# A nanobody against a bacterial TfoX N-terminal domain

The surface in question is a patchwork of strands and loops on a bacterial TfoX N-terminal domain-containing protein. It mixes aromatic and other hydrophobic side chains with lysines, an arginine and a histidine, and it takes in the very beginning of the chain.

The target sequence is: MPITFNPAIKLILDDLLLTHPLVHAGKMFGYPAYYVGKKLCMCVFEQGVGLKVPVETAAQLLERDPNVIPFMPLGRPKMREWIQINLSNAEDYKQYMPLFEESINYVHKQAEKTAKKTAQNIG

The starting binder is a nanobody of 117 residues: EVQLVESGGGLVQPGRSLTLSCAASGFTFSDFIMGWYRQAPGKQRELVAAILGRSTLYADSVKGRFTISRDNAKNSIYLQMNSLRPEDTALYYCAAAESFFEEELYWGQGTQVTVSS

Here is the predicted structure of the unmutated complex.
Amino acid sequence: MPITFNPAIKLILDDLLLTHPLVHAGKMFGYPAYYVGKKLCMCVFEQGVGLKVPVETAAQLLERDPNVIPFMPLGRPKMREWIQINLSNAEDYKQYMPLFEESINYVHKQAEKTAKKTAQNIG
Amino acid sequence: EVQLVESGGGLVQPGRSLTLSCAASGFTFSDFIMGWYRQAPGKQRELVAAILGRSTLYADSVKGRFTISRDNAKNSIYLQMNSLRPEDTALYYCAAAESFFEEELYWGQGTQVTVSS
Repeated sequence: MPITFNPAIKLILDDLLLTHPLVHAGKMFGYPAYYVGKKLCMCVFEQGVGLKVPVETAAQLLERDPNVIPFMPLGRPKMREWIQINLSNAEDYKQYMPLFEESINYVHKQAEKTAKKTAQNIG
Repeated sequence: EVQLVESGGGLVQPGRSLTLSCAASGFTFSDFIMGWYRQAPGKQRELVAAILGRSTLYADSVKGRFTISRDNAKNSIYLQMNSLRPEDTALYYCAAAESFFEEELYWGQGTQVTVSS
């Protein structure tokens, strides 16, 4: 499989996400990616955006939003917290900003739990 | 303790072939994503190829010329490099990840490949 992604989506997500104080850009096996701390939050993948959300949110979107499919990079089995949003127009990702903020907050809470456990183990 | 040991680098002429090997220990080999990265002087380290199970991923610059493979019985991955070009000159690193979604990778020490007349 070649490493492919839509550059127009990357430009929109850069504009939407990189002003957020918790988010920094990186790459996930060559795909554009957005991290909170050391944890992957979102990536630009093929014709869409993969992102991590709470299991309940993922389940609701997979059932009710026709633009949402399971995120399965490299043919991995479905992961309950990972979804992919495919839109034909890159500008339309702006309508998902509330979901992106939910993802950032969710991943941030998980990163804080990891940091607290590490600090306690050092003590 | 995760250990990755690369071998097989060297000096080769353009158009020739070379096979890199990476021996792994200290983890459940079949469950990890494995891959090859390279870093040329003055450039950022870049992904060359990755393998998980039978699924493979290649950088555009090497597709059709390089092949990644995995031998679980030997806890090893390989990179077959054909039709080598001077721009393939780099320090090649074996890499391992516990999950596709983790930023932290385990790295080997690197093996130098130099493609020159």

Every structure and binding effect here is computed, with nothing measured. Residues are numbered consecutively along each chain, without an antibody numbering scheme. Each trial makes one or more swaps in the parent, meaning the best binder so far.

1. Is F100V, in the binder's CDR3, likely to harm binding? No, it is predicted to help greatly. The starting design has no dependable placement on the target, whereas the variant settles with V100 against target M28 and F29. Valine is compact and hydrophobic, so it may fit beside these side chains where a phenyl ring cannot, though there are no earlier contacts to compare. The variant becomes the parent.

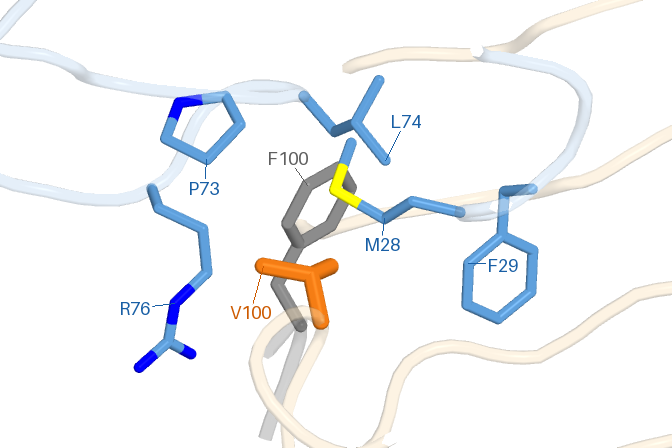
F100V near target M28, F29 and L74, with the old side chain in gray, the new one in orange and target residues in blue. Throughout, dashed lines are the polar contacts of just the one model drawn; some don't hold up in repeat predictions, and the text doesn't count them.

2. Where does T56D, in CDR2, belong: stronger binder, weaker binder or no change? It is predicted to be a much weaker binder. Threonine and aspartate both make a backbone-to-backbone hydrogen bond with target M1. The swap adds a negative charge, but the contacts do not explain the loss. The parent stays.

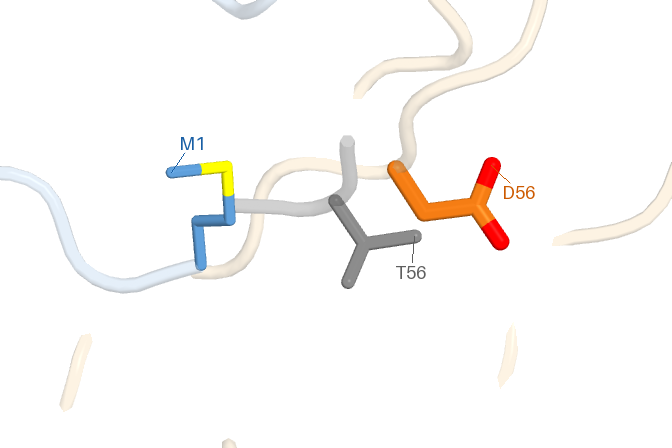
T56D beside target M1.

3. Should we class E102N, in CDR3, as affinity-enhancing, affinity-reducing or neutral? Strongly affinity-reducing, by prediction. Binder E102 forms a salt bridge with target K39, while the shorter, uncharged asparagine only grazes target Y35, K38 and K39. Next door, binder E103 also stops resting against target H24. Losing the charge pair probably loosens this stretch of the loop, and the glutamate is kept.

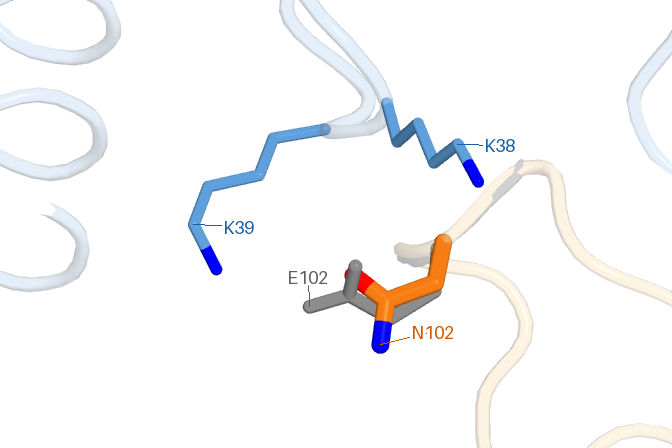
E102N with target K38 and K39.

4. Does I33W, in CDR1, give a stronger or weaker binder than the parent? Far weaker, as modelled. Binder I33 lies against target F29. Tryptophan keeps that contact and reaches target L74 too, but binder F101 loses its hold on target F71 and P73. The large ring may gain its extra contact by displacing a more useful part of the interface. The swap is dropped.

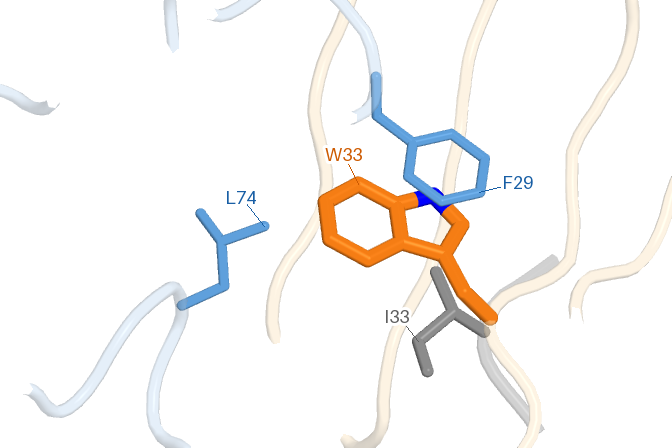
I33W with target F29 and L74.

5. Does the A50I variant, altered in CDR2, lose affinity? Yes, the computed loss is large. Binder A50 already touches target F29, and isoleucine extends to target L74 as well. Hydrophobic partners ought to suit isoleucine, so the likelier trouble is a shortage of room around that target ring. Alanine stays.

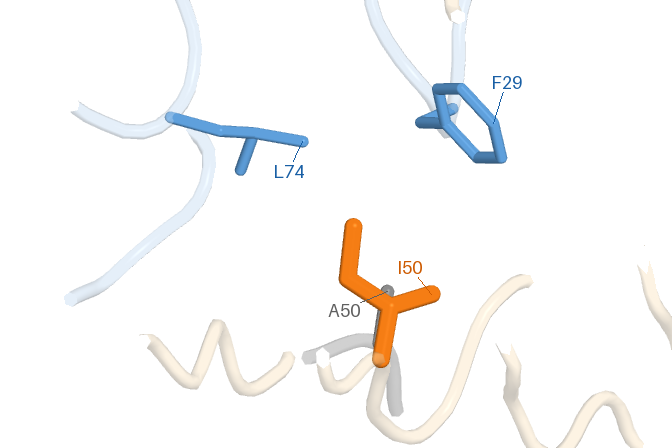
A50I beside target F29 and L74.

6. Is L57W, also in CDR2, likely to be harmful? Yes, it is expected to hurt binding badly. Binder L57 nestles among target I3, Y31 and L74, a hydrophobic group well matched to leucine. With tryptophan, the binder can no longer be placed reliably. The rigid indole may be too big for the site, but there are no new contacts to confirm it. The parent keeps leucine.

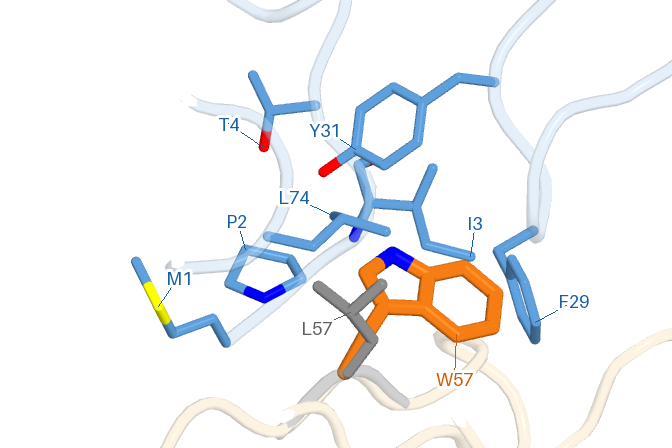
L57W, with the variant laid onto the parent's pose, near target I3, Y31 and L74.

7. Which bin takes D31T, F32Y and F101Y together: stronger, weaker or unchanged? Stronger, the prediction says. Binder positions 31 and 32, in CDR1, make no lasting contact with the target before or after. In CDR3, Y101 keeps the phenylalanine's backbone hydrogen bond with target L40 and its contacts with target F71, P73, M79 and W82, although it no longer packs against L40. An aromatic ring suits these partners, but this trial alone cannot assign the credit. All three swaps pass into the new parent.

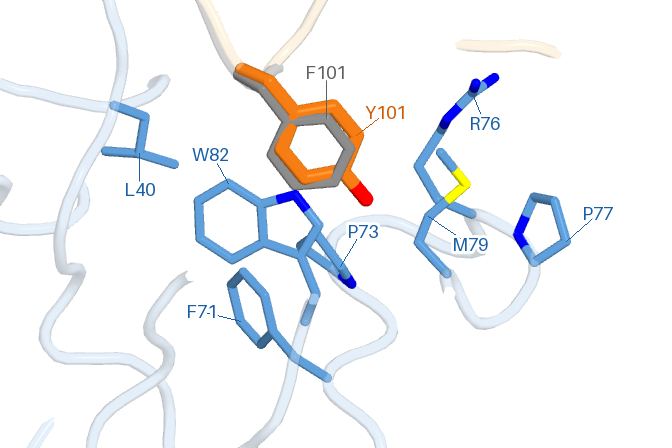
F101Y among target L40, F71, P73, M79 and W82.

8. On this new parent, is E102N affinity-enhancing, affinity-reducing or neutral? It is again computed to reduce affinity, plainly though less severely. The salt bridge to target K39 gives way to faint contacts with target Y35, K38, K39 and L40, and binder E103 again loses its packing with target H24. The same pattern in two backgrounds strengthens the case that the charge pair matters. Binder E102 remains.

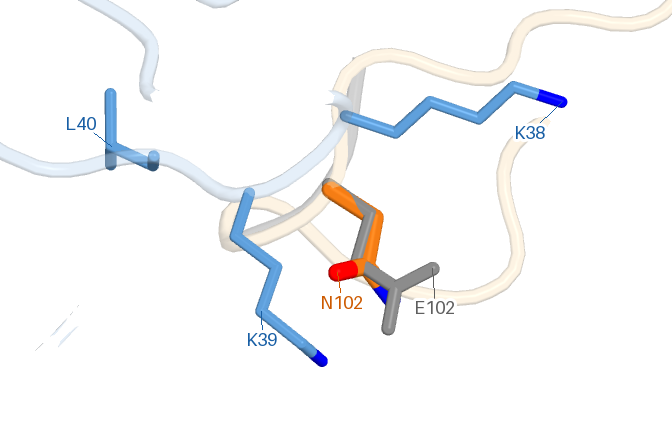
E102N near target K38, K39 and L40.

9. Is the E102I variant stronger or weaker than the parent? Its predicted binding is far weaker. Isoleucine cannot form the salt bridge with target K39, and the variant finds no trustworthy pose. A polar and a hydrophobic replacement have now both fallen short, which points to the negative charge that both lack. The parent is unchanged.

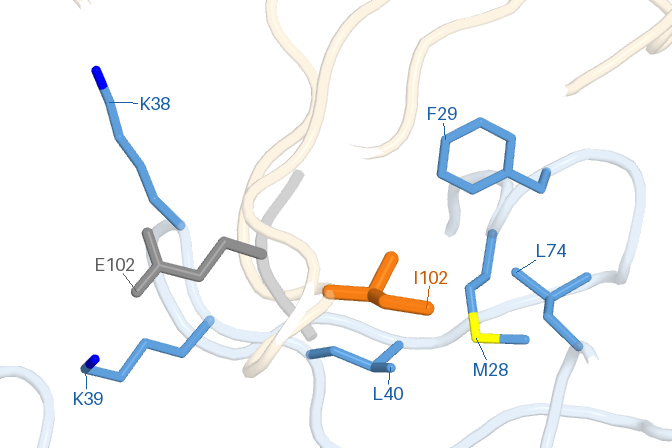
E102I with target residues including K38, K39 and L40.

10. Does a variant carrying T56Y, E103D and L105F lose affinity? Yes, a great deal in the model. Binder Y56 retains the backbone bond to target M1, and F105, in CDR3, leans on target F29 as the leucine does. Binder E103 hydrogen-bonds to target H24 and lies against H24, Y35 and K38; the shorter aspartate keeps only the Y35 contact and a backbone bond to K38. Elsewhere, binder L52 moves from target R76 to L74, a residue that binder V100 also gains and binder L57 loses. The missing H24 bond is a plausible cause, but no swap is isolated, and none is kept.

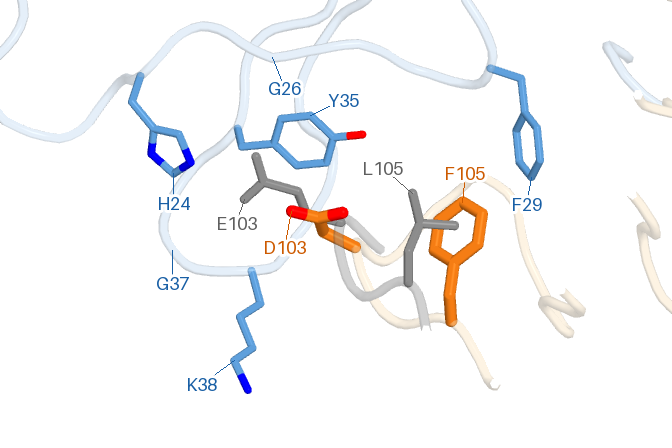
E103D and L105F with target H24, F29, Y35 and K38.

11. Is going back to phenylalanine with Y101F likely to be harmful? Yes, binding is predicted to weaken. The backbone bond to target L40 survives, as do contacts with target P73, M79 and W82, while the ring gains L40 and gives up F71. Because binder T31 and Y32 stay in place, this isolates a benefit from the tyrosine. Its hydroxyl may adjust how the ring sits, but phenylalanine does reach target F71 in the earlier parent, so the contacts are an incomplete explanation. Tyrosine is retained.

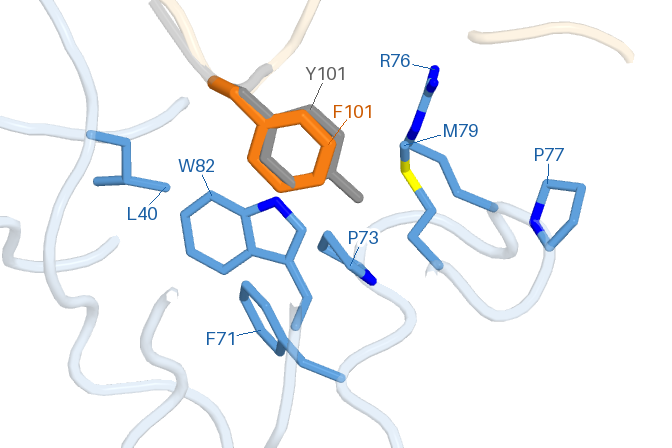
Y101F among target L40, F71, P73, M79 and W82.

12. How should E103N be sorted: stronger binder, weaker binder or no change? The computation makes it a much weaker binder. Asparagine still meets target Y35 and K38 and keeps the backbone bond to K38, but both the hydrogen bond and the packing with target H24 vanish. Glutamate probably supplies the reach for that histidine, along with a charge that suits the nearby lysines. The swap is discarded.

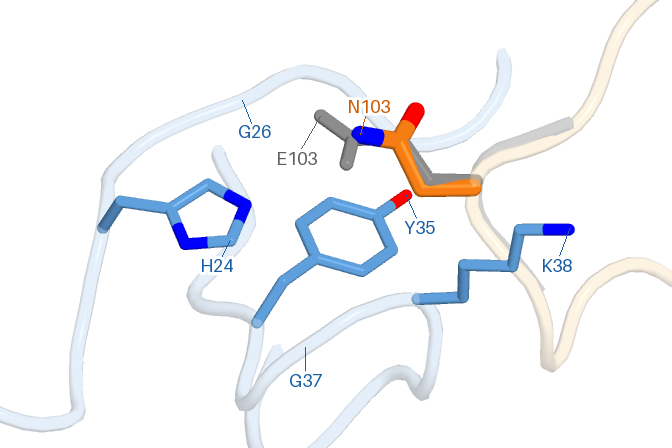
E103N with target H24, Y35 and K38.

13. Is the combination of L57Y, V100I and Y101M affinity-enhancing, affinity-reducing or neutral? It is predicted to be sharply affinity-reducing. In the parent, binder L57 touches target M1, I3 and L74, binder V100 meets target M28 and F29, and binder Y101 sits in the group around target W82. The variant has no reliable placement. Enlarging two side chains while removing an aromatic ring may spoil the fit, but the blame cannot be divided. The parent stands.

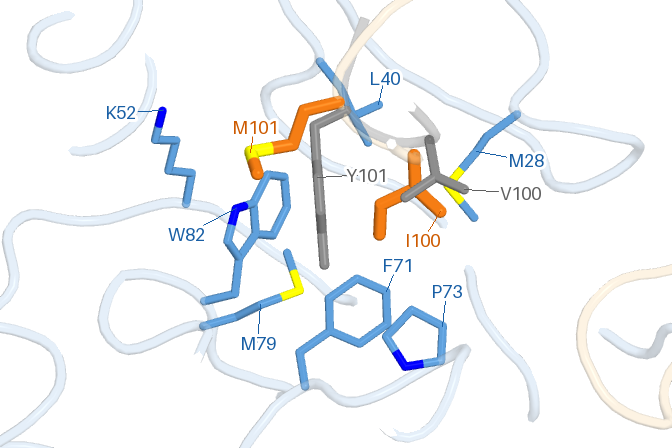
Y101M and V100I near target M28, L40, F71, P73, M79 and W82.

14. Does E103I make a stronger or weaker binder than the parent? Much weaker, by prediction. Isoleucine preserves the packing with target Y35 and K38 and the backbone bond to K38, but it has no polar tip and loses target H24 altogether. A new hydrogen bond from binder S55 to the backbone of target L74 apparently fails to compensate. Glutamate stays.

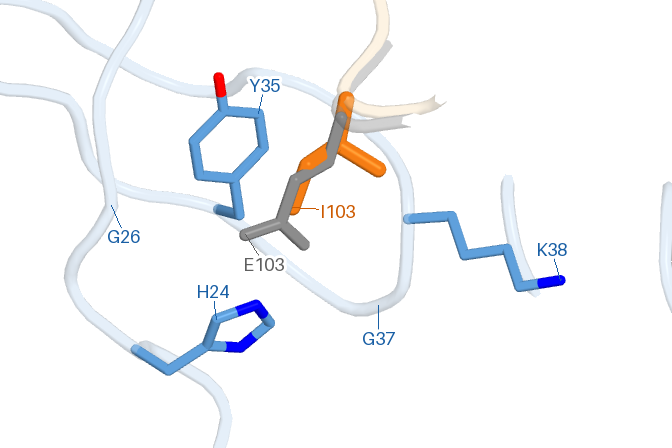
E103I beside target H24, Y35 and K38.

15. Is affinity lost when L52I, T56I and E103D come together? Yes, the expected loss is large. In CDR2, binder position 52 trades target R76 for F29 and L74, while binder I56 merely brushes target M1, without the backbone bond. Binder D103 touches target Y35 and K38 but loses H24 and the backbone bond to K38, and binder L57 lets go of target L74. The lost hydrogen bonds may outweigh the new hydrophobic contacts, though no single swap can be blamed. All are dropped.

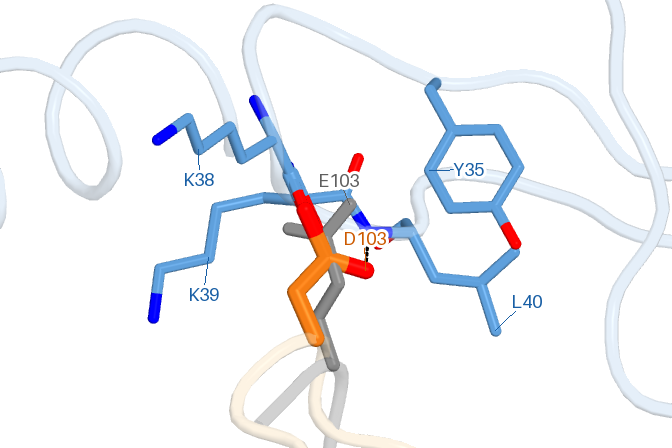
E103D, with the parent laid onto the variant's pose, near target Y35, K38, K39 and L40.

16. Is E103M likely to harm binding? Yes, the predicted harm is clear, though smaller than with asparagine or isoleucine. Methionine keeps the contacts with target Y35 and K38, including the backbone bond, and loses H24. Meanwhile, binder Y58 gains a backbone bond with target I3, and binder E104 comes against target K38. These gains, or methionine's long, flexible chain, may soften the loss. The parent keeps E103.

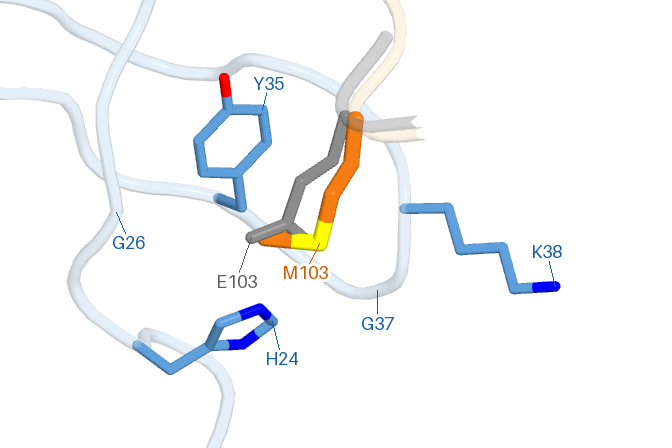
E103M with target H24, Y35 and K38.

17. Into which bin does T56D fall on the present parent: stronger, weaker or unchanged? This time it is predicted to be a stronger binder. The backbone bond to target M1 persists, while binder L52 shifts from target R76 to L74 and binder L57 releases L74. The same swap does far worse in trial 2, whose parent lacks only D31T, F32Y and F101Y, so its effect appears to depend on that background. The contacts at position 56 do not explain the reversal. D56 is carried forward.

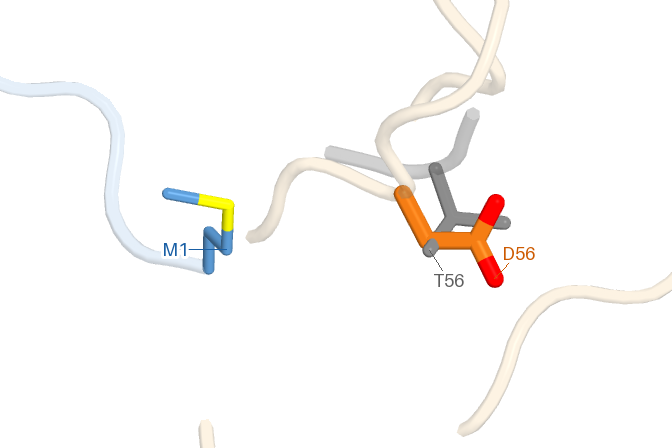
T56D next to target M1.

18. Is the L57I variant stronger or weaker than the parent? Neither, as its modelled binding is about on par. Binder L57 now touches target I3 and Y31, and isoleucine keeps only I3. An aliphatic side chain of the same size seems to serve even without the second contact. With nothing gained, leucine stays.

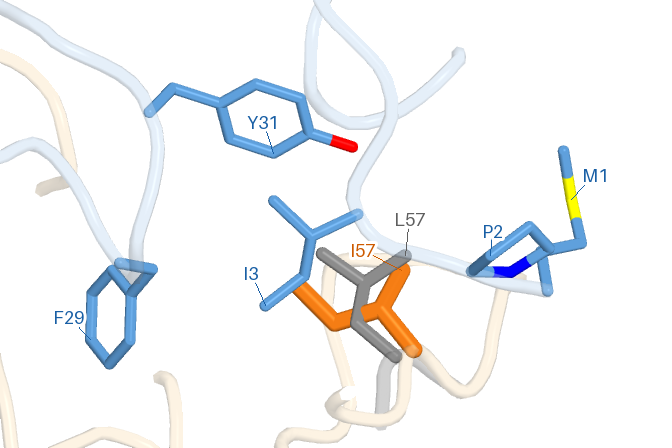
L57I near target I3, F29 and Y31.

The best design overall comes from trial 17. It carries D31T, F32Y, T56D, F100V and F101Y, has a confidently modelled interface, and is predicted to bind far better than the starting nanobody.

Its sequence is: EVQLVESGGGLVQPGRSLTLSCAASGFTFSTYIMGWYRQAPGKQRELVAAILGRSDLYADSVKGRFTISRDNAKNSIYLQMNSLRPEDTALYYCAAAESVYEEELYWGQGTQVTVSS

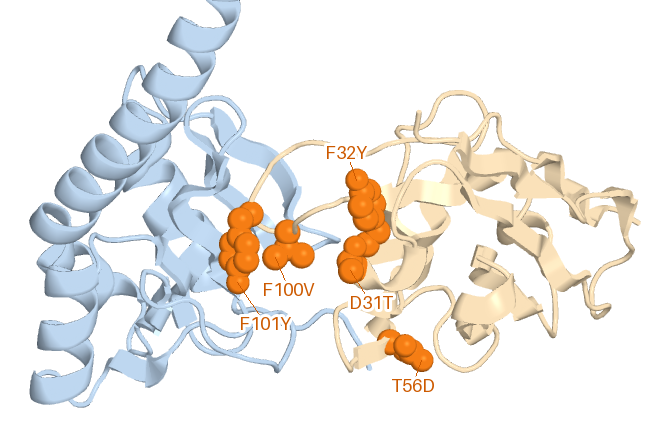
The whole final complex, with the target in pale blue, the binder in pale orange and the side chains that differ from the start as orange spheres.

So what does this target want from a binder? The predictions favor a CDR3 with two hydrophobic-facing residues followed by two acidic ones. Position 100 does better with compact valine than with phenylalanine against target M28 and F29. Position 101 prefers tyrosine, set among target F71, P73, M79 and W82 with its backbone bonded to L40. Glutamate is favored at both 102 and 103, the first pairing with target K39 and the second reaching target H24 while lying along Y35 and K38.

Around that core, the predictions favor modest hydrophobic side chains. Binder I33, L47, L52, A97 and L105 gather on target F29, and either leucine or isoleucine at binder position 57 covers target I3. Binder D56 and Y58 hold target M1 through backbone hydrogen bonds, although aspartate is favored only in the later background. The changes to avoid, on these predictions, are added bulk at binder positions 33, 50 and 57 and the replacement of glutamate at 102 or 103, even when a swap brings new contacts of its own.